The target was the osmotically inducible protein OsmC, and the binder was an antibody Fv with a heavy chain (HC) and a light chain (LC). The site spanned several β-strands, their adjoining loops and one face of a helix.

Target sequence: MDERFEVVAQAGSFRTEAEGDAEYVLRWPHRWTSGGVEVRSAFTGGHVLNLAVAACVLNDLYREAAARGLELRGVRVRAEGGFDTATWRSTGITYGVEVDGDAPEAVVTALIATVGEVAEIPRALRQGAEVTRAGD

Starting Fv: VH: EVQLVQSGAEVKKPGSSVKVSCKASGGTFIYYIISWVRQAPGQGLEWMGGIIPLYGTTNYAQKFQGRVTITADESTSTAYMELSSLRSEDTAVYYCARGGLHSIPRSGDSWGQGTLVTVSS VL: NFMLTQPHSVSESPGKTVTISCTRSSGNIGFYAVYWYQQRPGSAPTTVIYRDNYRPSGVPDRFSGSIDSSSNSASLTISGLKTEDEADYYCQSYYDFRFYMVFGGGTKLTVL

The predicted pose of the binder on its target:
Amino acid sequence: MDERFEVVAQAGSFRTEAEGDAEYVLRWPHRWTSGGVEVRSAFTGGHVLNLAVAACVLNDLYREAAARGLELRGVRVRAEGGFDTATWRSTGITYGVEVDGDAPEAVVTALIATVGEVAEIPRALRQGAEVTRAGD
Amino acid sequence: EVQLVQSGAEVKKPGSSVKVSCKASGGTFIYYIISWVRQAPGQGLEWMGGIIPLYGTTNYAQKFQGRVTITADESTSTAYMELSSLRSEDTAVYYCARGGLHSIPRSGDSWGQGTLVTVSS
Amino acid sequence: NFMLTQPHSVSESPGKTVTISCTRSSGNIGFYAVYWYQQRPGSAPTTVIYRDNYRPSGVPDRFSGSIDSSSNSASLTISGLKTEDEADYYCQSYYDFRFYMVFGGGTKLTVL
Repeated sequence: MDERFEVVAQAGSFRTEAEGDAEYVLRWPHRWTSGGVEVRSAFTGGHVLNLAVAACVLNDLYREAAARGLELRGVRVRAEGGFDTATWRSTGITYGVEVDGDAPEAVVTALIATVGEVAEIPRALRQGAEVTRAGD
Repeated sequence: EVQLVQSGAEVKKPGSSVKVSCKASGGTFIYYIISWVRQAPGQGLEWMGGIIPLYGTTNYAQKFQGRVTITADESTSTAYMELSSLRSEDTAVYYCARGGLHSIPRSGDSWGQGTLVTVSS
Repeated sequence: NFMLTQPHSVSESPGKTVTISCTRSSGNIGFYAVYWYQQRPGSAPTTVIYRDNYRPSGVPDRFSGSIDSSSNSASLTISGLKTEDEADYYCQSYYDFRFYMVFGGGTKLTVL
């Protein structure tokens, strides 16, 4: 049993055209796109953990592209990761990026690599953040 | 305009190996995913594995694990697929295909013309 | 590990509409891109739909793709059938994000 807690965050040309009743689809205001970000996720801790990675990467892609004068017609970030069912420790988180735009593949690849290095949520997870319960 | 040109047909004996080449022309080679797909006579398409030349990353279908090796040579813009311990069931047309690593190509994936490998005694 | 299941064959008359299904056995089909390939006898496959519902340049707009999350399936629809559409059609998706490809078994389209 290898549940992967799959999530998607997407903006621009990747957003669905339909306003249908997909219960697990959320739409949030977005600083860089007037149409907002579409999120596909169940509401579980595992999904939300992976969503934090996808959302951070998506936003940093738009931020870094803007800094370089690059226009992105759309961005989709998919993320997944699971837990060991005996220890409940993460088995790792993997994300993939798709970009719709006119920039050459080399430029898009460099942009994605930069975001992979600087994005704070992936960095925090690699470092291993302290988590404590308040009070007591 | 990018084209994928594969090496010519080969006839091999059981137990030997074959190495098929796939040369990309007219484009930047290392920023793509190169996949190898085969098709036995009268059968469907079967993914064998692929390589991301920029990172040197390879991935192989479980069925071919241990028999297939995929490599790339940046200087010649050529990918290679080597299949060892050939059996008669390996008789097939072998295709290479190129897809964008992160960008959505408006032309879809590019496919090579195919290389027939016949394994017979 | 998942499978993509297609009907073995479909047939329809010129001018009509045909739909070829592609059902994913596990995992949410909407989370991974779906591609459709056309293969005529003796030729390499060519892409007719990429990323669920996009057409490459040069593919007629009578080819369309769709996703149905409730049945966990993708569909290729060809309207205004022409005899030149007679070919094998394969759906393809991914085990991972863009690297490990999985093909459907293929559907032979006959235009009668």

Structures and outcomes alike were computed, and no effect described here was measured in a laboratory. Numbering is sequential along each chain rather than by an antibody scheme. Binder residues carry HC or LC, and unprefixed residues belong to the target. Each candidate was made from, and compared with, the best design so far, called the incumbent.

HC P105N was predicted to be helpful and was carried forward. The proline, in CDR-H3, had made no stable contact, whereas asparagine hydrogen-bonded to the backbone of Gly101 in a target loop. A close approach between two positive residues, HC Arg106 and Arg73, also disappeared. The gain could have reflected the new bond, reduced repulsion or release of the proline's backbone constraint.

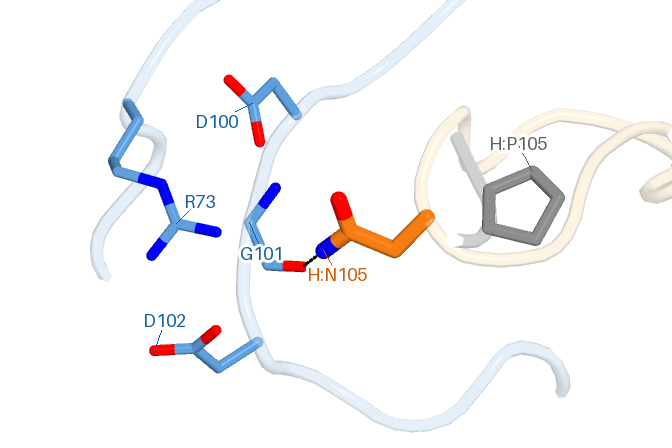
HC P105N is shown with Arg73, Asp100, Gly101 and Asp102, with the old side chain gray, the new one orange and target residues blue. Here and below, any dashes link polar atoms that lie close in one sampled model; the description keeps to bonds found in a majority of the models.

For HC N105M + LC F97W, the prediction was very harmful. Methionine gave up the bond to Gly101. LC Phe97, in CDR-L3, had lain across two strands, Arg78 to Glu80 and Thr94 to Gly96, but tryptophan only grazed Arg78 and Glu80, and LC Phe31 lost its backbone bond to Arg78. The larger ring may have fitted poorly, although neither replacement was tested alone.

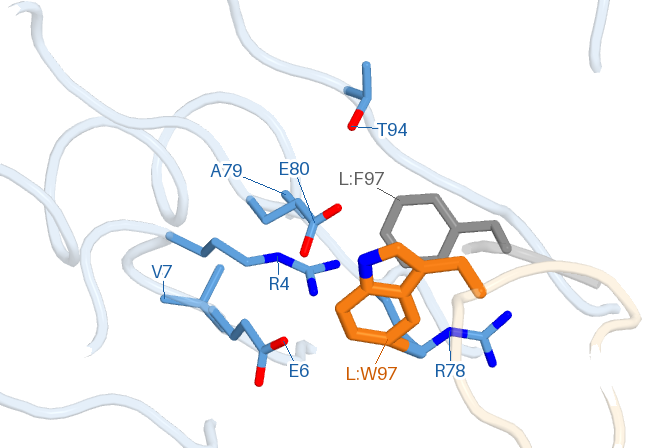
LC F97W is shown with Arg78, Ala79, Glu80 and Thr94.

HC S103N + LC Y54R was predicted to be probably harmful. The serine's backbone had bonded to Glu105 on the helix, while asparagine instead rested against Val99 and bonded to the Gly101 backbone. In CDR-L2, arginine turned a faint contact with Ser13 and Phe14 into a bond to the Ser13 backbone. These gains may not have repaid the lost link to the helix.

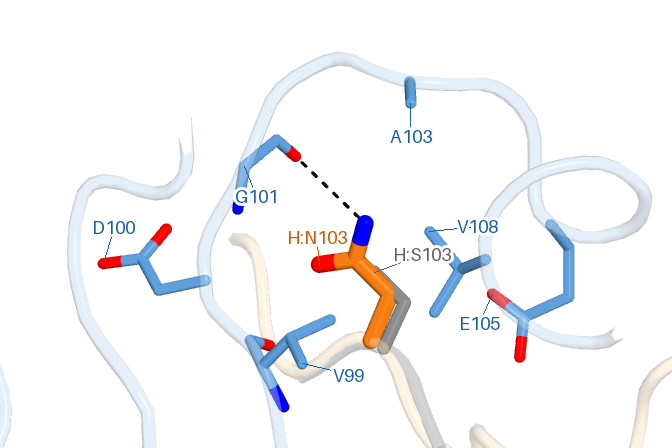
HC S103N is shown with Val99, Gly101 and Glu105.

LC F97I + R98S was predicted to be harmful. Isoleucine kept none of the phenylalanine's packing across the strands, and serine lost the arginine's marginal contact with Glu98. HC Tyr31 also came away from Glu105. The vacated strand patch seemed the likeliest cause, being the most extensive loss.

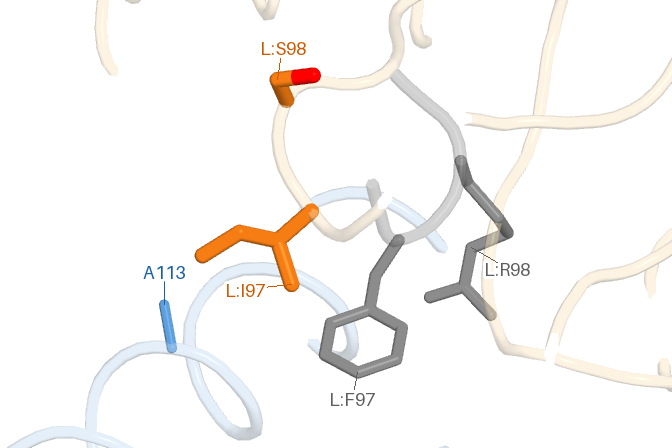
LC F97I + R98S is shown with Ala113, with the old binder laid onto the new pose.

HC I104R alone was very harmful in the prediction. This CDR-H3 isoleucine had packed against Phe14 and Asp100 while its backbone paired with that of Val99. With arginine, the complex could not be modelled reliably. A long, charged side chain presumably suited this partly hydrophobic spot poorly, despite the acidic residues nearby.

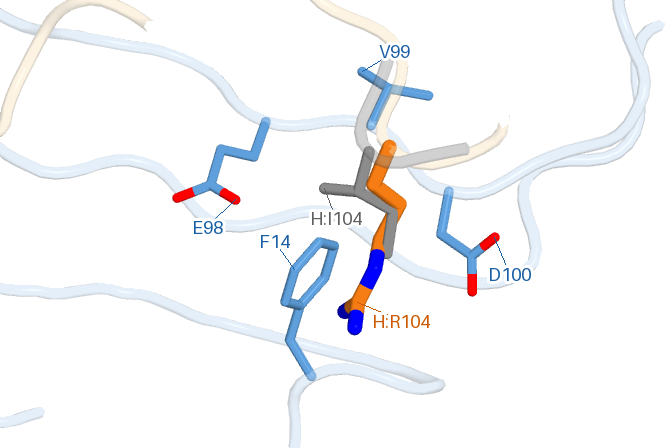
HC I104R is shown with Phe14, Glu98, Val99 and Asp100.

A harmful effect was predicted for HC Y31N. The CDR-H1 tyrosine had covered Glu105, Ala106 and Thr109 along the helix. The smaller asparagine retained only the first two, suggesting that reach to the next helical turn mattered.

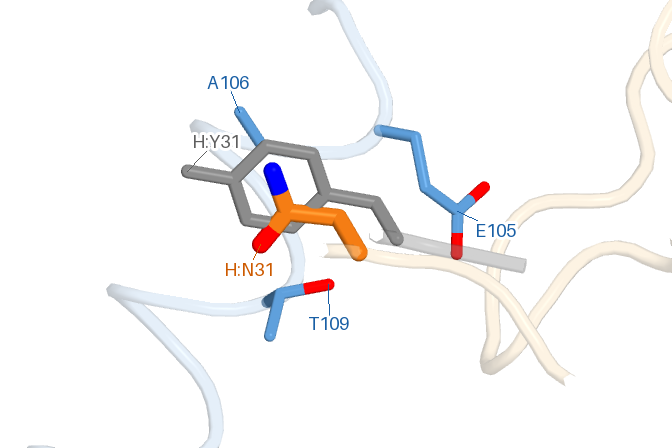
HC Y31N is shown with Glu105, Ala106 and Thr109.

HC Y31F + L54I was also predicted to be harmful. Phenylalanine preserved the ring yet still lost Thr109, while isoleucine in CDR-H2 brushed Thr109 much as leucine had. The tyrosine hydroxyl may therefore have supplied the reach, though a cost from the second replacement could not be excluded.

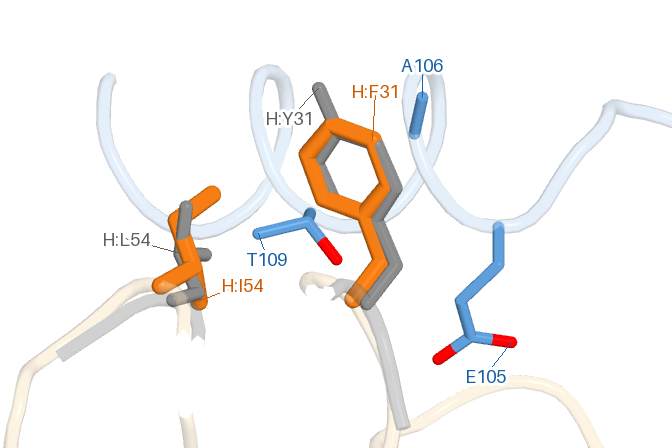
HC Y31F + L54I is shown with Glu105, Ala106 and Thr109.

The candidate HC Y31L + LC Y32T was predicted to be harmful. Leucine missed Thr109, just as asparagine and phenylalanine had. In CDR-L1, the short threonine lost the tyrosine's hydrogen bond to Glu80 and only skimmed Arg78. Either loss could have contributed.

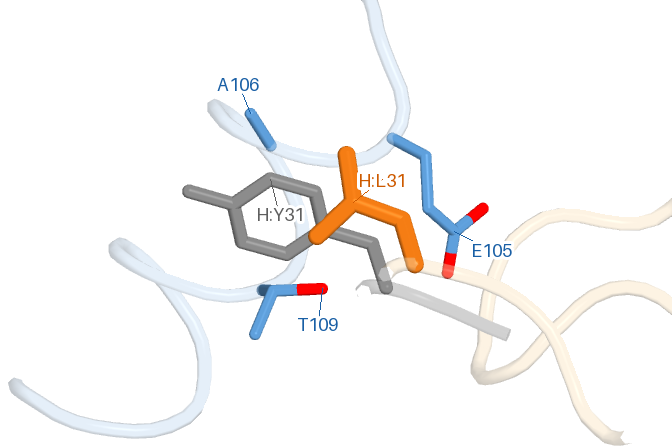
HC Y31L is shown with Glu105, Ala106 and Thr109.

HC I104L + LC F97I was predicted to be very harmful. No dependable pose remained, so the fate of the contacts around Phe14, Val99 and the Arg78 strand could not be read. LC F97I had already appeared in a less damaging pair, which hinted that side-chain shape mattered at HC position 104 beyond hydrophobicity alone.

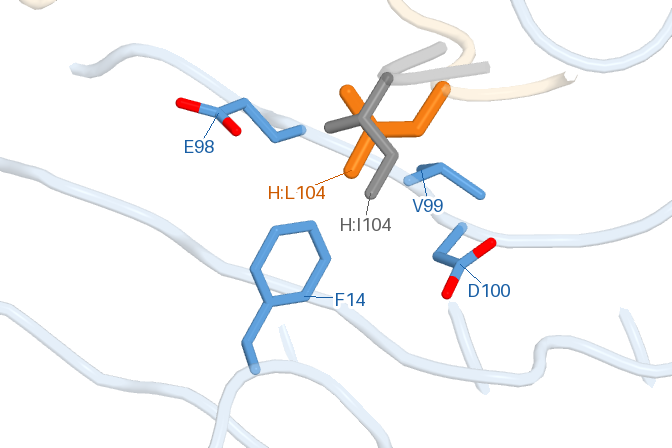
HC I104L is shown with Phe14, Glu98, Val99 and Asp100.

LC A33N + F97L was predicted to be helpful, and both replacements joined HC P105N in the incumbent. The CDR-L1 alanine had scarcely reached Arg78, but asparagine, whose amide can both donate and accept, hydrogen-bonded to Arg78 and Glu98. Leucine kept the phenylalanine's packing except at Gly96 and added a backbone bond to Glu80, while HC Tyr31 lost contact with Glu105. Added bonds with largely preserved packing offered a plausible explanation, but the credit could not be divided.

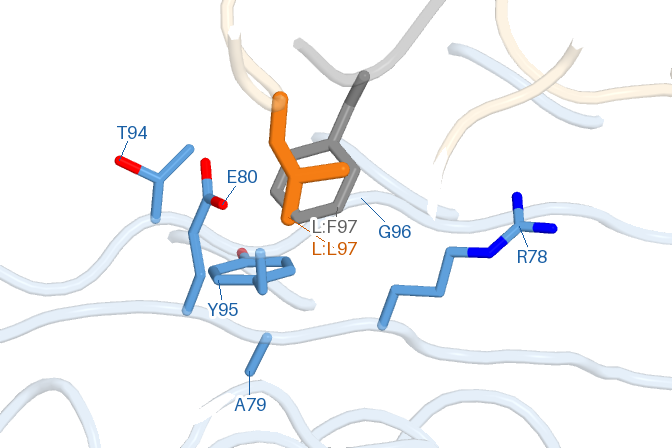
LC F97L is shown with Arg78 to Glu80 and Thr94 to Gly96.

Against this incumbent, HC I104F + LC Y95E was predicted to be harmful. Phenylalanine retained the isoleucine's contacts. In CDR-L3, glutamate kept the backbone bond to Arg4 but lost the tyrosine's packing and additional hydrogen bond there, despite its complementary charge. Elsewhere, HC Ser103 gained a bond to Glu105 and HC Leu54 left Thr109. The reduced contact with Arg4 was one possible cause, and the extra bulk in CDR-H3 another.

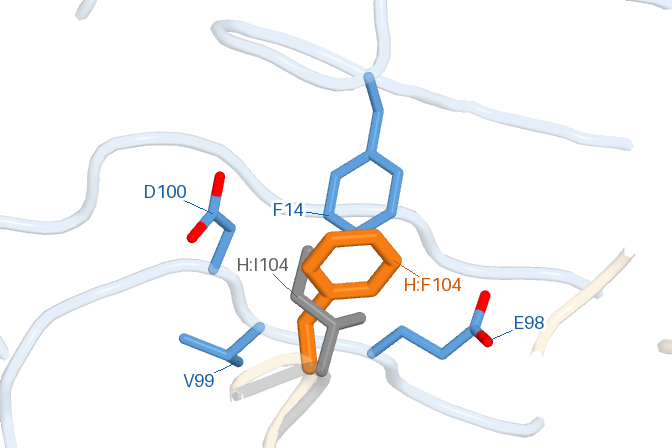
HC I104F is shown with Phe14, Glu98, Val99 and Asp100.

For LC F31D, the predicted effect was harmful. The CDR-L1 ring had lain against Glu6, Val8, Arg78 and Glu80. Aspartate kept the backbone bond to Arg78 but packed only against Glu6, bringing two negative charges together. Lost coverage and repulsion apparently outweighed new bonds from LC Gly30 to Arg40 and LC Asn33 to Arg76, and the return of HC Tyr31 to Glu105.

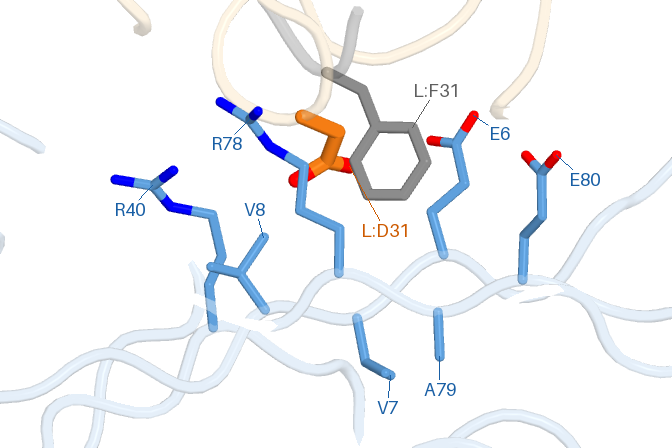
LC F31D is shown with Glu6, Val8, Arg40, Arg78 and Glu80.

HC N105K was predicted to be harmless, with no real change, and the incumbent stayed. Lysine lost the bond to Gly101 and placed a positive charge near Arg73, so the contacts did not explain the tolerance. The earlier gain here may have owed more to removing proline than to the asparagine's bond.

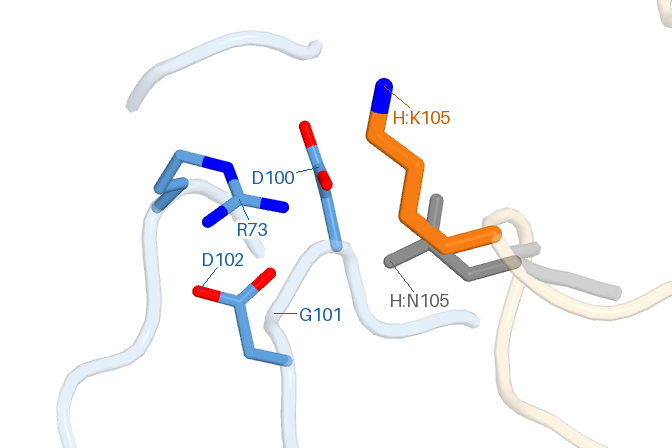
HC N105K is shown with Arg73, Asp100, Gly101 and Asp102.

LC D96E was predicted to be harmful. The CDR-L3 aspartate had made only glancing contact with Arg4 and Glu80. The longer glutamate settled against Arg78, and HC Tyr31 regained Glu105, but LC Tyr32 and LC Tyr95 lost their hydrogen bonds to Arg4. One extra methylene thus seemed to disturb the neighbouring network.

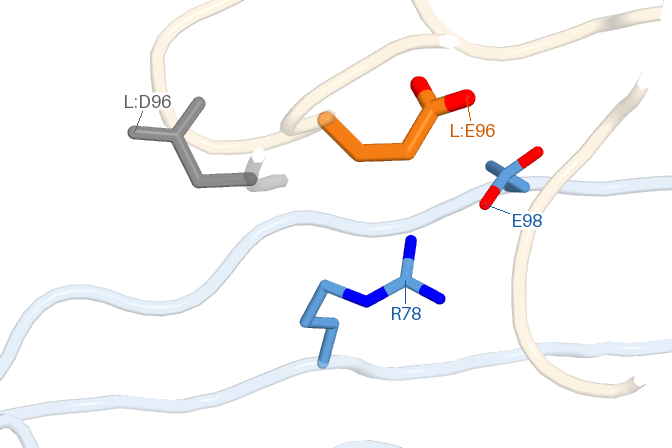
LC D96E is shown with Arg78 and Glu98, with the old binder laid onto the new pose.

HC L101P + LC D96N was very harmful in the prediction. Proline touched Thr109 but lacked the leucine's backbone bond to Glu105, and asparagine made no lasting contact. The binder shifted, HC His102 lost its backbone bonds to Val99 and Glu105, and HC Leu54 left Thr109. Proline restricts the backbone and has no amide hydrogen, so distortion of CDR-H3 was a likely, though not isolated, cause.

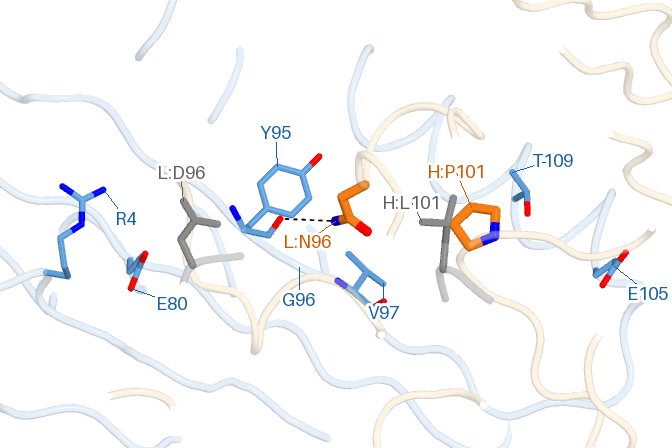
HC L101P + LC D96N is shown with Arg4, Glu80, Glu105 and Thr109.

LC F31H + Y95W was predicted to be harmless but offered no advantage, and was not kept. Histidine packed against Glu6, Val7 and Arg78 and retained the backbone bond to Arg78. Tryptophan preserved the packing and backbone bond at Arg4 but lost the other hydrogen bond. LC Asn28 gained bonds and packing with Glu6, while HC Leu101 lost its bond to Glu105. These gains and losses appeared to balance.

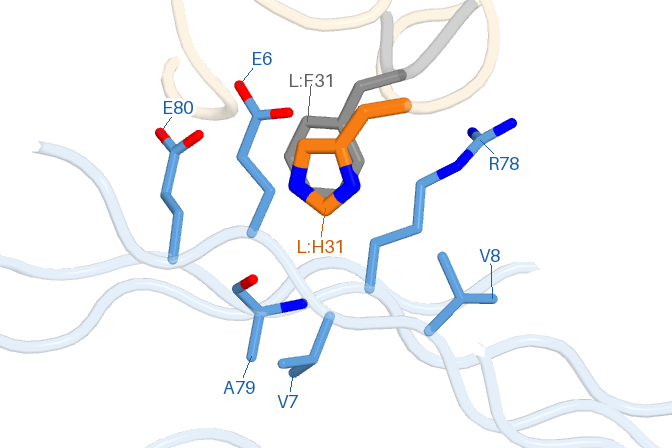
LC F31H is shown with Glu6 to Val8 and Arg78 to Glu80.

The best design overall carried HC P105N + LC A33N + LC F97L. It was predicted to be far better than the start, and its interface was modelled with confidence.

Final Fv: VH: EVQLVQSGAEVKKPGSSVKVSCKASGGTFIYYIISWVRQAPGQGLEWMGGIIPLYGTTNYAQKFQGRVTITADESTSTAYMELSSLRSEDTAVYYCARGGLHSINRSGDSWGQGTLVTVSS VL: NFMLTQPHSVSESPGKTVTISCTRSSGNIGFYNVYWYQQRPGSAPTTVIYRDNYRPSGVPDRFSGSIDSSSNSASLTISGLKTEDEADYYCQSYYDLRFYMVFGGGTKLTVL

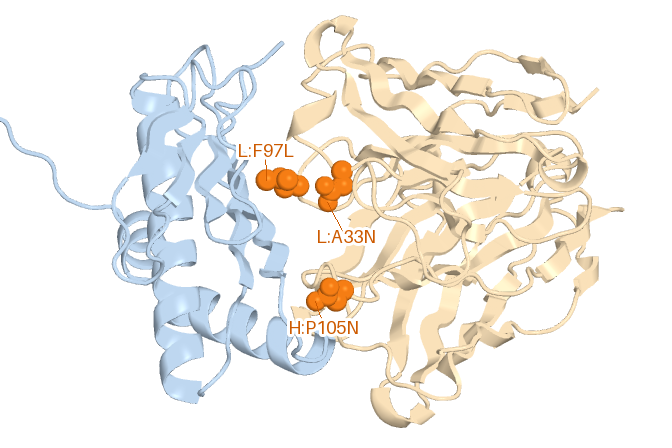
The whole final complex is shown with the target pale blue, the binder pale orange and the side chains that differ from the start as orange spheres.

On the heavy chain, the predictions favored a CDR-H3 backbone, from HC Leu101 to HC Ile104, able to hydrogen-bond with Val99 and Glu105. They preferred isoleucine at HC 104 against Phe14 and tyrosine at HC 31 reaching Thr109, while asparagine or lysine served at HC 105.

On the light chain, they favored a ring at LC 31 over the strands, with LC Tyr32, an aromatic LC 95 and the short LC Asp96 maintaining the contacts around Arg4. Asparagine at LC 33, bridging Arg78 and Glu98, was favored together with leucine at LC 97 lying across the strands.

The predictions argued against arginine at HC 104, shorter side chains at HC 31, aspartate at LC 31 and glutamate at LC 96. On the weaker evidence of paired replacements, they also disfavored proline at HC 101, leucine or phenylalanine at HC 104, glutamate at LC 95, and tryptophan or isoleucine at LC 97.